# A minibinder against a DipZ thioredoxin-like domain

The surface this binder covers is mostly β-strand, with aromatic and aliphatic side chains among a few polar ones and a charged loop alongside. It belongs to a DipZ thioredoxin-like C-terminal domain-containing protein from Alphaproteobacteria.

Target sequence, possibly a single domain: MHERPRAELQIRNRLRPNAYRPKGDWTVCKDNATLNQPGGAITCRFHARDLHLVLGPSADDKPPRFKVLVDGKAPGADHGAYIDENGDGTMSDQRLYQLVRQSGAVGGRLFEIQFLDVGAQAFAFTFG

Starting 64-residue binder: GKKIRNFQHLFIKNGKIVTEPASIPLDPDDEEVTVELELDDGSKAKVTLKKDKDGWSPVSLKLQ

Computed backbone of the complex, before any changes:
Amino acid sequence: MHERPRAELQIRNRLRPNAYRPKGDWTVCKDNATLNQPGGAITCRFHARDLHLVLGPSADDKPPRFKVLVDGKAPGADHGAYIDENGDGTMSDQRLYQLVRQSGAVGGRLFEIQFLDVGAQAFAFTFG
Amino acid sequence: GKKIRNFQHLFIKNGKIVTEPASIPLDPDDEEVTVELELDDGSKAKVTLKKDKDGWSPVSLKLQ
């Protein structure tokens, strides 16, 4: 299997390493990773109430669709403002997307975003 | 007086991950604040936060 270089992202607070792992065919750009084929994904472990991701479409013709999972399941009550309880969303413009807001006790979780269409660009995360 | 909120920011830059934990002082009388972060590689970023019903949330995060 031929794949473009993967970026492994580690999100560290002082006591816990985290990892960000893009899967699929991505182009590495100056300030983002751009998805070349459908079916890419990014995973990340986090411990925060909120997870936001800066996403944008690389072209203007059709907003890329995506699906979010938290601990391998639909986010349900933990869905953020830009997805539904099943984790489904679209990126119509470049912006900061609130994807997860934990509704109960704040715990460490495994975040995954699956990109159903080409042209997703990922720029940054913020946790808080 | 101001209250401190802690955020973790993580930027994709040239295929690498550049991080900045941030303790951001937030004035309860403000509705929006923009701060500049210096990342661990010396580069700069800006974050804008807005107050909503559940506290403060980021609304913009950009490398400079």

All structures and effects on binding here come from computer prediction, and none is measured.

At the start, the binder's first strand pairs with the target's last, as binder Gln8, Leu10 and Ile12 form backbone hydrogen bonds with target Phe127, Phe125 and Phe123. Every replacement is in the binder, and each mutant is built on and compared with the best design so far.

## p.Phe7Val/p.Leu10Arg/p.Phe11Leu/p.Leu63Glu

After these replacements, the binder is predicted to bind more loosely. Beforehand, its first-strand Phe7, Leu10 and Phe11 rest against target Gly128, Phe125 and Ala124, while fifth-strand Leu63 meets target Asp31. The mutant cannot be placed reliably. Arginine may disrupt nonpolar packing and glutamate may repel the aspartate, but neither is tested alone.

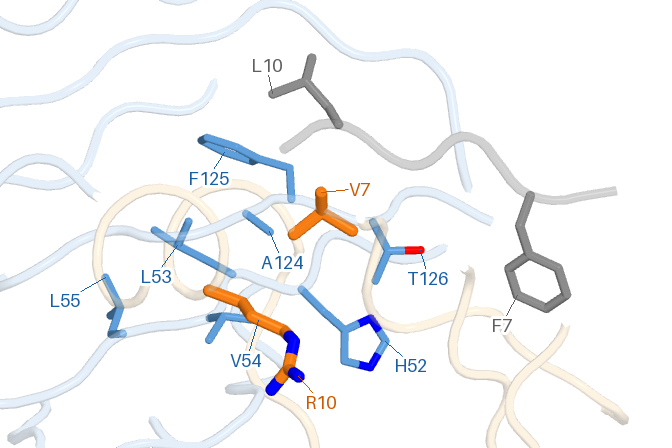
Replacements p.Phe7Val/p.Leu10Arg are overlaid on the earlier pose, with old side chains gray, new ones orange, and target residues including Phe125 and Thr126 blue. Each close-up shows one of several predicted models, with close polar atoms joined by dashes; the text goes by what most predictions agree on, which may be fewer bonds.

## p.Ile12Phe/p.Thr19Ser/p.Pro21Asn/p.Asp52Glu

This mutant behaves as an improved binder in the prediction, and all four replacements are kept. Binder Phe12 preserves isoleucine's backbone pairing and its contacts with target Tyr20, Asn32, Ala122 and Phe123, and also reaches Ile42 and Phe125. The other new residues make no lasting contact, and binder Leu61 leaves target Ala124. Fuller packing of a largely hydrophobic pocket is a plausible cause, though it is not isolated.

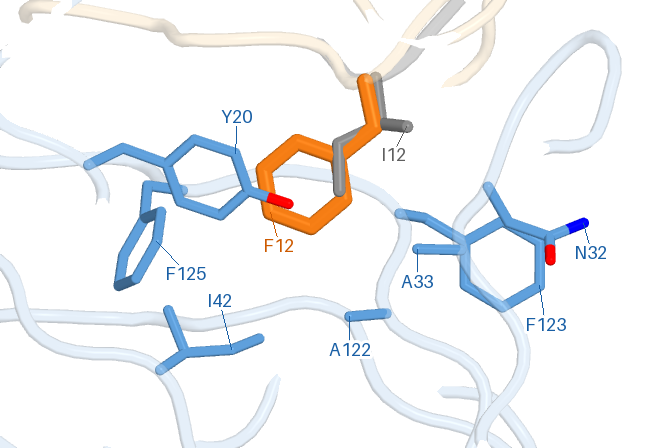
Replacement p.Ile12Phe appears with target Tyr20, Ile42, Phe123 and Phe125.

## p.Gln8Asn/p.Leu10Lys/p.Phe11Arg/p.Ile17Ala

This combination greatly weakens predicted binding. Binder Gln8 originally lies against target Phe127, Leu10 against Phe125 and Phe127, Phe11 against Ala124, and second-strand Ile17 against Tyr20. No dependable complex emerges, but charging two of these side chains and shortening the others probably erodes nonpolar packing.

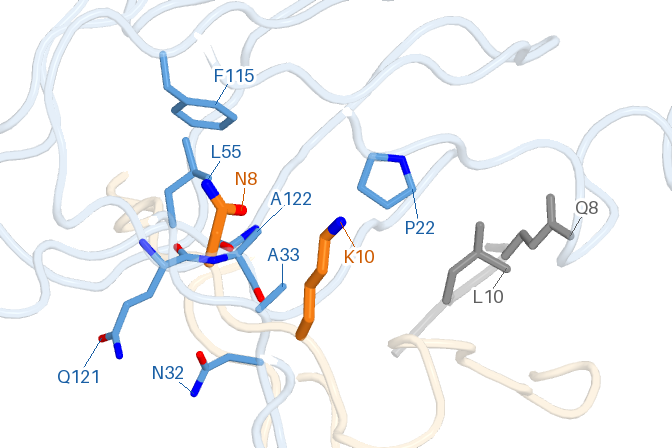
Replacements p.Gln8Asn/p.Leu10Lys are overlaid on the earlier pose, with target Asn32, Val54 and Ala122.

## p.His9Met/p.Ser19Gln/p.Ser57Gly/p.Ser60Val

In predicted binding, this mutant is inferior to the best design so far. Binder His9 starts with a hydrogen bond to target Thr126, fifth-strand Ser57 and Ser60 graze target Arg101 and Leu96, and Ser19 has no steady partner. The new arrangement is uncertain. Glycine may loosen its strand, or methionine may fit poorly beside the threonine.

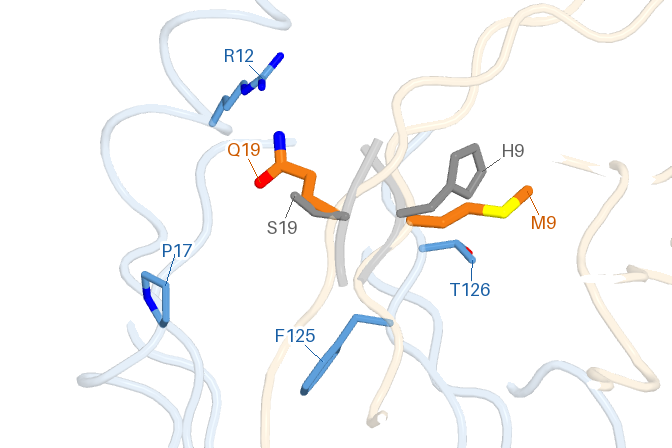
Replacements p.His9Met/p.Ser19Gln appear with target Arg12, Pro17, Phe125 and Thr126.

## p.Phe7Gln/p.Phe11His/p.Ile17Phe/p.Val59Lys

Under these replacements, computed affinity moves sharply downward. The original residues meet target Gly128, Ala124, Tyr20 and, faintly, Leu96, respectively. Three become more polar, which may cost hydrophobic burial, although the mutant's placement is too doubtful to show it.

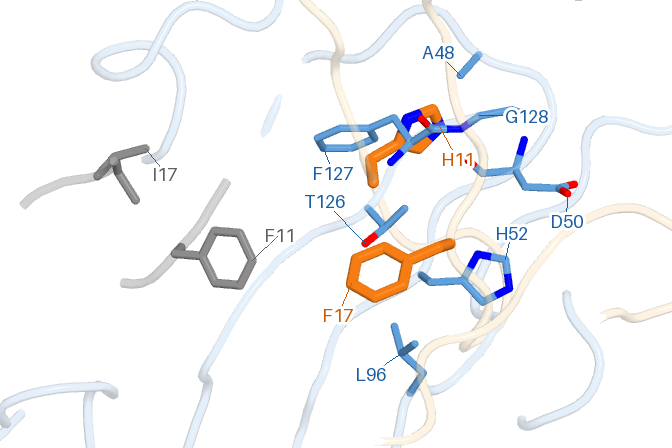
Replacements p.Phe11His/p.Ile17Phe are overlaid on the earlier pose, with target His52, Leu96 and Thr126.

## p.Phe7Met/p.Gln8Asn

After this pair, the binder is expected to bind far more loosely. Binder Phe7 and Gln8 cover the target's terminal Gly128 and Phe127, and the mutant has no trustworthy pose. Backbone pairing needs no particular side chain in principle, but asparagine is shorter than glutamine and less suited to strands. Losing the neighboring ring may also matter.

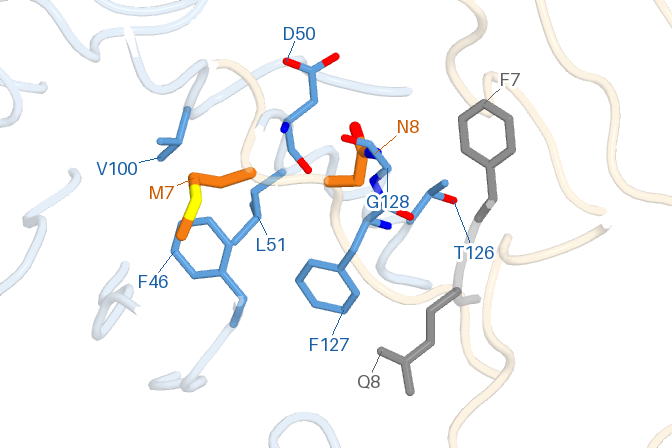
Replacements p.Phe7Met/p.Gln8Asn are overlaid on the earlier pose, with target Thr126, Phe127 and Gly128.

## p.Asn6Glu

Mutant p.Asn6Glu is modelled as an improved binder and is carried forward. Binder Asn6, in the first strand, only brushes target Phe127 and Gly128. Glu6 does the same and also grazes target Gln10 as the binder shifts. Such faint contacts explain little, though glutamate may suit a strand better than asparagine does.

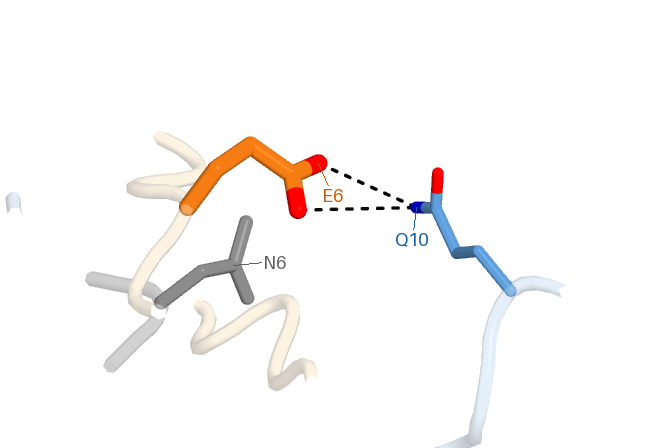
Replacement p.Asn6Glu appears with target Gln10.

## p.His9Arg/p.Leu63Phe

These replacements severely weaken computed binding. Before them, binder His9 hydrogen-bonds to target Thr126 and binder Leu63 rests on target Asp31. Both new side chains are larger and might crowd the interface, but there is no reliable structure in which to check.

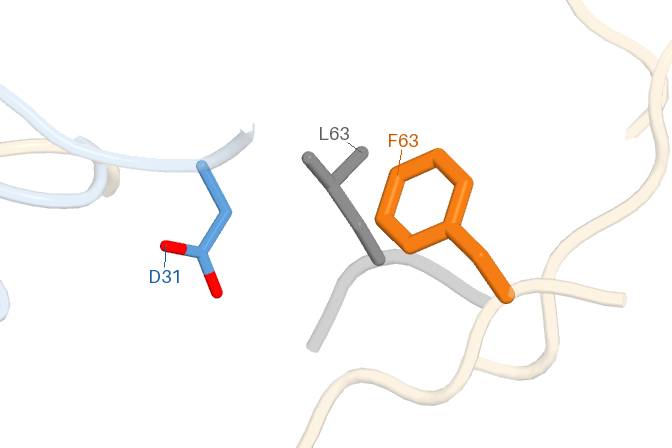
Replacement p.Leu63Phe is overlaid on the earlier pose, with target Asp31.

## p.His9Ser/p.Glu20Ser

For binding the target, this pair is predicted to be far superior to the best design so far, and both are kept. Binder Ser9 gives up histidine's hydrogen bond to target Thr126 and merely skims that residue and Phe125. Position 20, in the binder's second strand, has no steady contact before or after.

The binder shifts, so that its Phe12 gains a backbone hydrogen bond with target Asn32 while its Pro58 leaves target Thr126. A small residue at position 9 may let the strands settle together, although Ser20 could contribute. Giving up a hydrogen bond need not harm an interface.

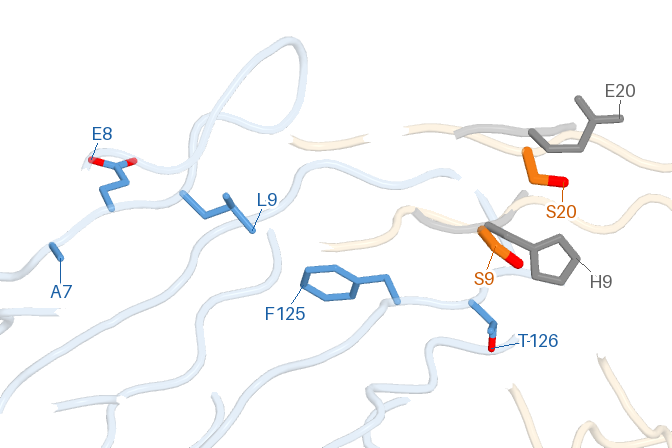
Replacements p.His9Ser/p.Glu20Ser appear with target Ala7, Leu9, Phe125 and Thr126.

## p.Phe7His/p.Asp54Gln

Under this pair, predicted affinity moves upward, and both are retained. Binder Phe7 by now lies against target Thr126, and His7 offers that polar residue a hydrogen bond. In a binder loop, Gln54 trades aspartate's salt bridge with target Arg101 for a faint touch. Binder Gln8 gains hydrogen bonds to the target's Ala7 backbone and Thr126, and binder Pro58 returns to Thr126. This network may outweigh the lost charge pair.

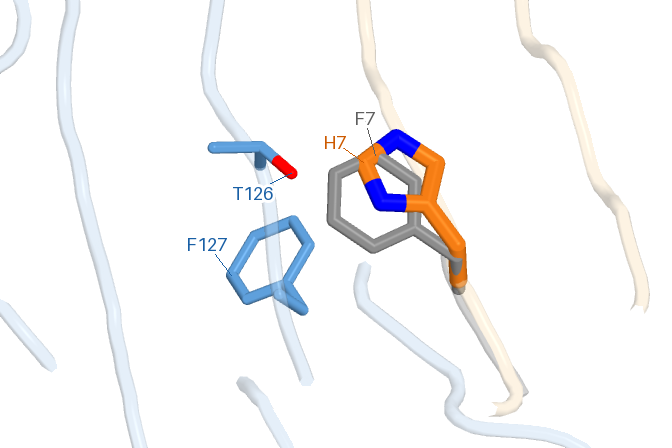
Replacement p.Phe7His appears with target Thr126 and Phe127.

## p.Ser9Met/p.Leu10Val/p.Ile17Phe/p.Val59Tyr

After these changes, the binder is predicted to bind much more loosely. Binder Met9 presses against target Thr126. Val10 keeps its backbone pairing but exchanges target Ala7 and Phe127 for Leu15, Phe17 moves from target Leu9 to Tyr20, and position 59 still only grazes target Leu96. The newly gained hydrogen bonds of binder His7 and Gln8 disappear, perhaps because the repacking displaces the first strand.

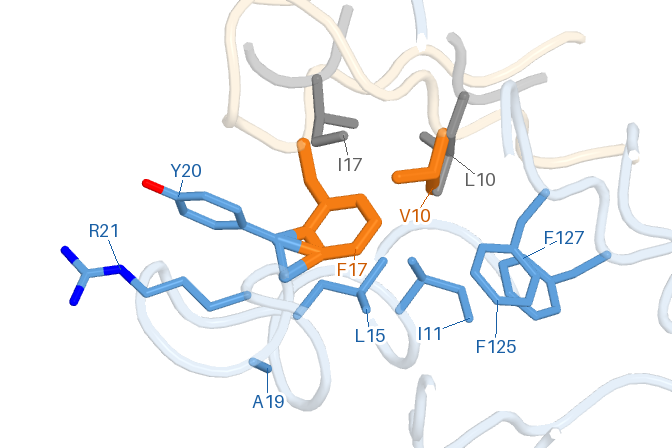
Replacements p.Leu10Val/p.Ile17Phe appear with target Leu15, Tyr20, Phe125 and Phe127.

## p.His7Phe

Mutant p.His7Phe behaves as a compromised binder in the computation. Phenylalanine still contacts target Thr126 but cannot form histidine's hydrogen bond. The threonine also loses its bond to the binder's Gln8 backbone and its contact with binder Pro58. Since binder Gln54 stays, this reversal isolates a benefit of His7, probably its polar ring.

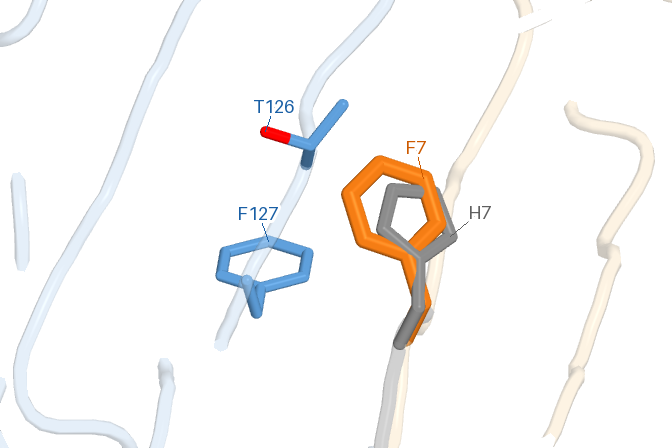
Replacement p.His7Phe appears with target Thr126 and Phe127.

## p.Ser57Val/p.Ser60Asp

This fifth-strand pair weakens modelled binding. Binder position 57 still lacks a steady partner and position 60 still skims target Leu96, so local contacts do not explain the result. Farther away, binder Gln8 loses its bond to target Ala7 and binder Ile17 leaves target Leu9, suggesting an indirect effect.

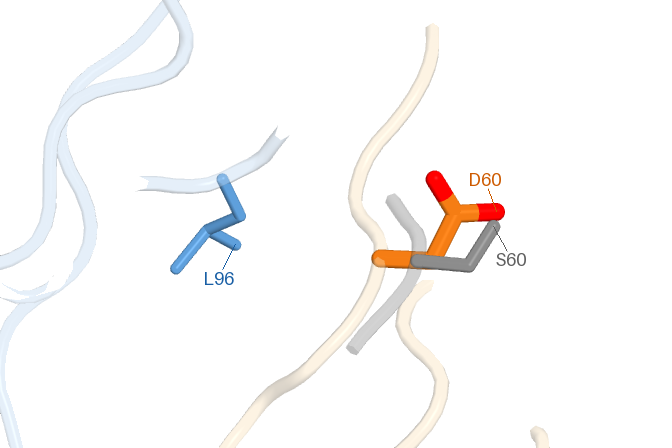
Replacement p.Ser60Asp appears with target Leu96.

## p.Ser9Thr/p.Asn14Val/p.Ile17Tyr/p.Asn21Lys

In expected binding, this mutant is far inferior to the best design so far. Beforehand, binder Asn14 makes backbone hydrogen bonds with target Cys29 and Lys30, Ile17 meets target Leu9, Ser9 makes only light contact, and Asn21 has no steady partner. The mutant has no convincing placement. Valine may resist a loop shape that asparagine allows, but any of the four could contribute.

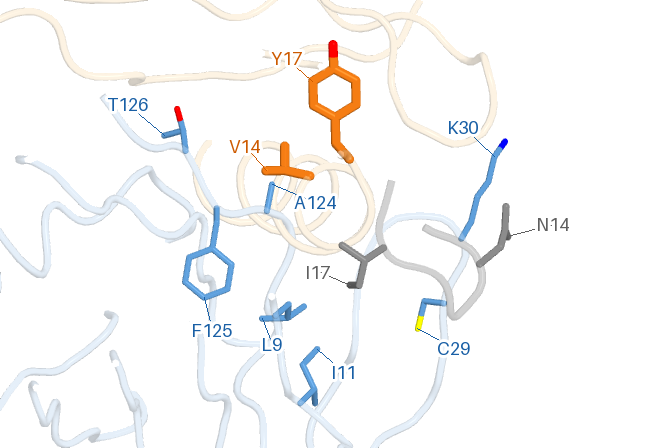
Replacements p.Asn14Val/p.Ile17Tyr are overlaid on the earlier pose, with target Leu9, Cys29 and Lys30.

## p.Arg5Gln/p.His7Phe/p.Ser9His/p.Asp29Lys

Under these replacements, modelled affinity falls steeply. Binder Phe7 turns to target Gly128, while binder His9 takes over hydrogen bonding to target Thr126 and lies against it. Gln5 loses arginine's faint touch on target Gly128, and binder loop position 29 still has no steady contact.

Binder Phe12 and Leu61 gain target Tyr20 and Ala124, but Gln8 loses its bonds to target Ala7 and Thr126, and Ile17 leaves target Leu9. Histidine apparently serves better at position 7 than at 9.

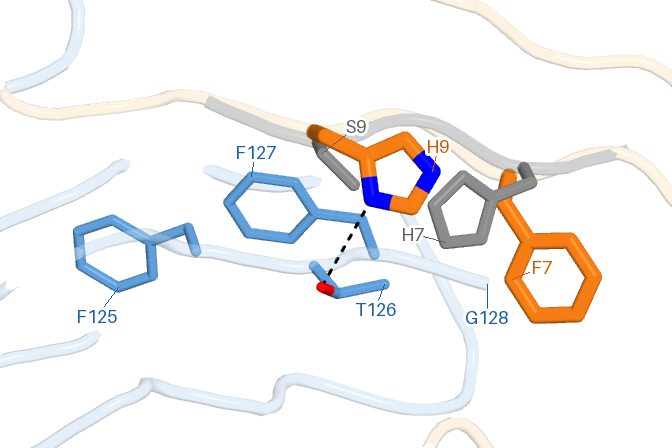
Replacements p.His7Phe/p.Ser9His appear with target Phe125 through Gly128.

## p.His7Phe/p.Ser57Val

After this pair, predicted binding is much looser. Binder Phe7 again substitutes packing for the hydrogen bond to target Thr126, and Val57 newly grazes target His52. Binder Gln8 loses its bond to target Ala7, and binder Ile17 its contact with target Leu9. The drop exceeds that of p.His7Phe alone, suggesting that Val57 carries its own cost.

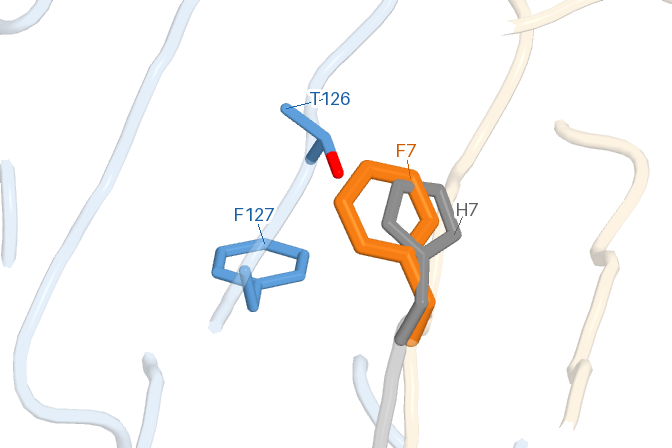
Replacement p.His7Phe is drawn with target Thr126 and Phe127.

## What this target wants from a binder

The best design overall carries p.Asn6Glu/p.Phe7His/p.His9Ser/p.Ile12Phe/p.Thr19Ser/p.Glu20Ser/p.Pro21Asn/p.Asp52Glu/p.Asp54Gln. Its interface is confidently modelled, and it is predicted to bind far better than the starting design.

Final sequence: GKKIREHQSLFFKNGKIVSSNASIPLDPDDEEVTVELELDDGSKAKVTLKKEKQGWSPVSLKLQ

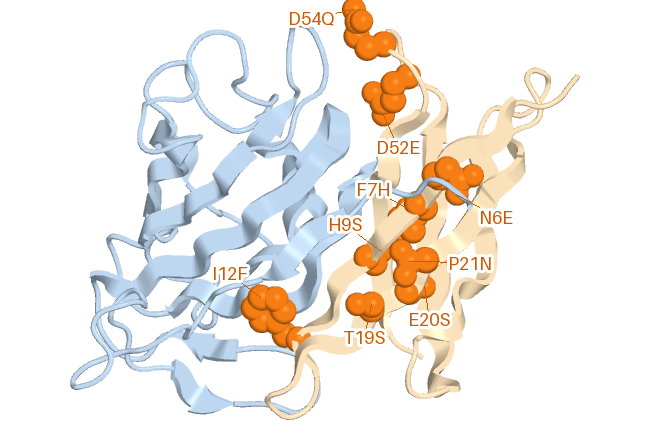
The final complex shows the target in pale blue and the binder in pale orange, with side chains that differ from the start as orange spheres.

The predictions favor a binder strand paired with target Phe123, Phe125 and Phe127. Along it, they prefer glutamate over asparagine at position 6, a hydrogen-bonding histidine at 7 for target Thr126, and a small serine at 9. The best design also has glutamine at 8 reaching the target's Ala7 backbone, hydrophobic residues at 10 and 11, and an aromatic ring at 12 reaching target Ile42.

Around that strand, binder Asn14 pairs with the target's Cys29 and Lys30, and Ile17 covers target Leu9. Nonpolar binder Pro58 and Leu61 cover target His52, Val54, Leu96 and Thr126, while Leu63 meets target Asp31.

The predictions disfavor mutants with charges at binder positions 10 or 11, asparagine at 8, bulk at 9, rings at 17 or valine at 57. Only positions 6 and 7 are tested singly, so the other preferences are inferred from grouped replacements.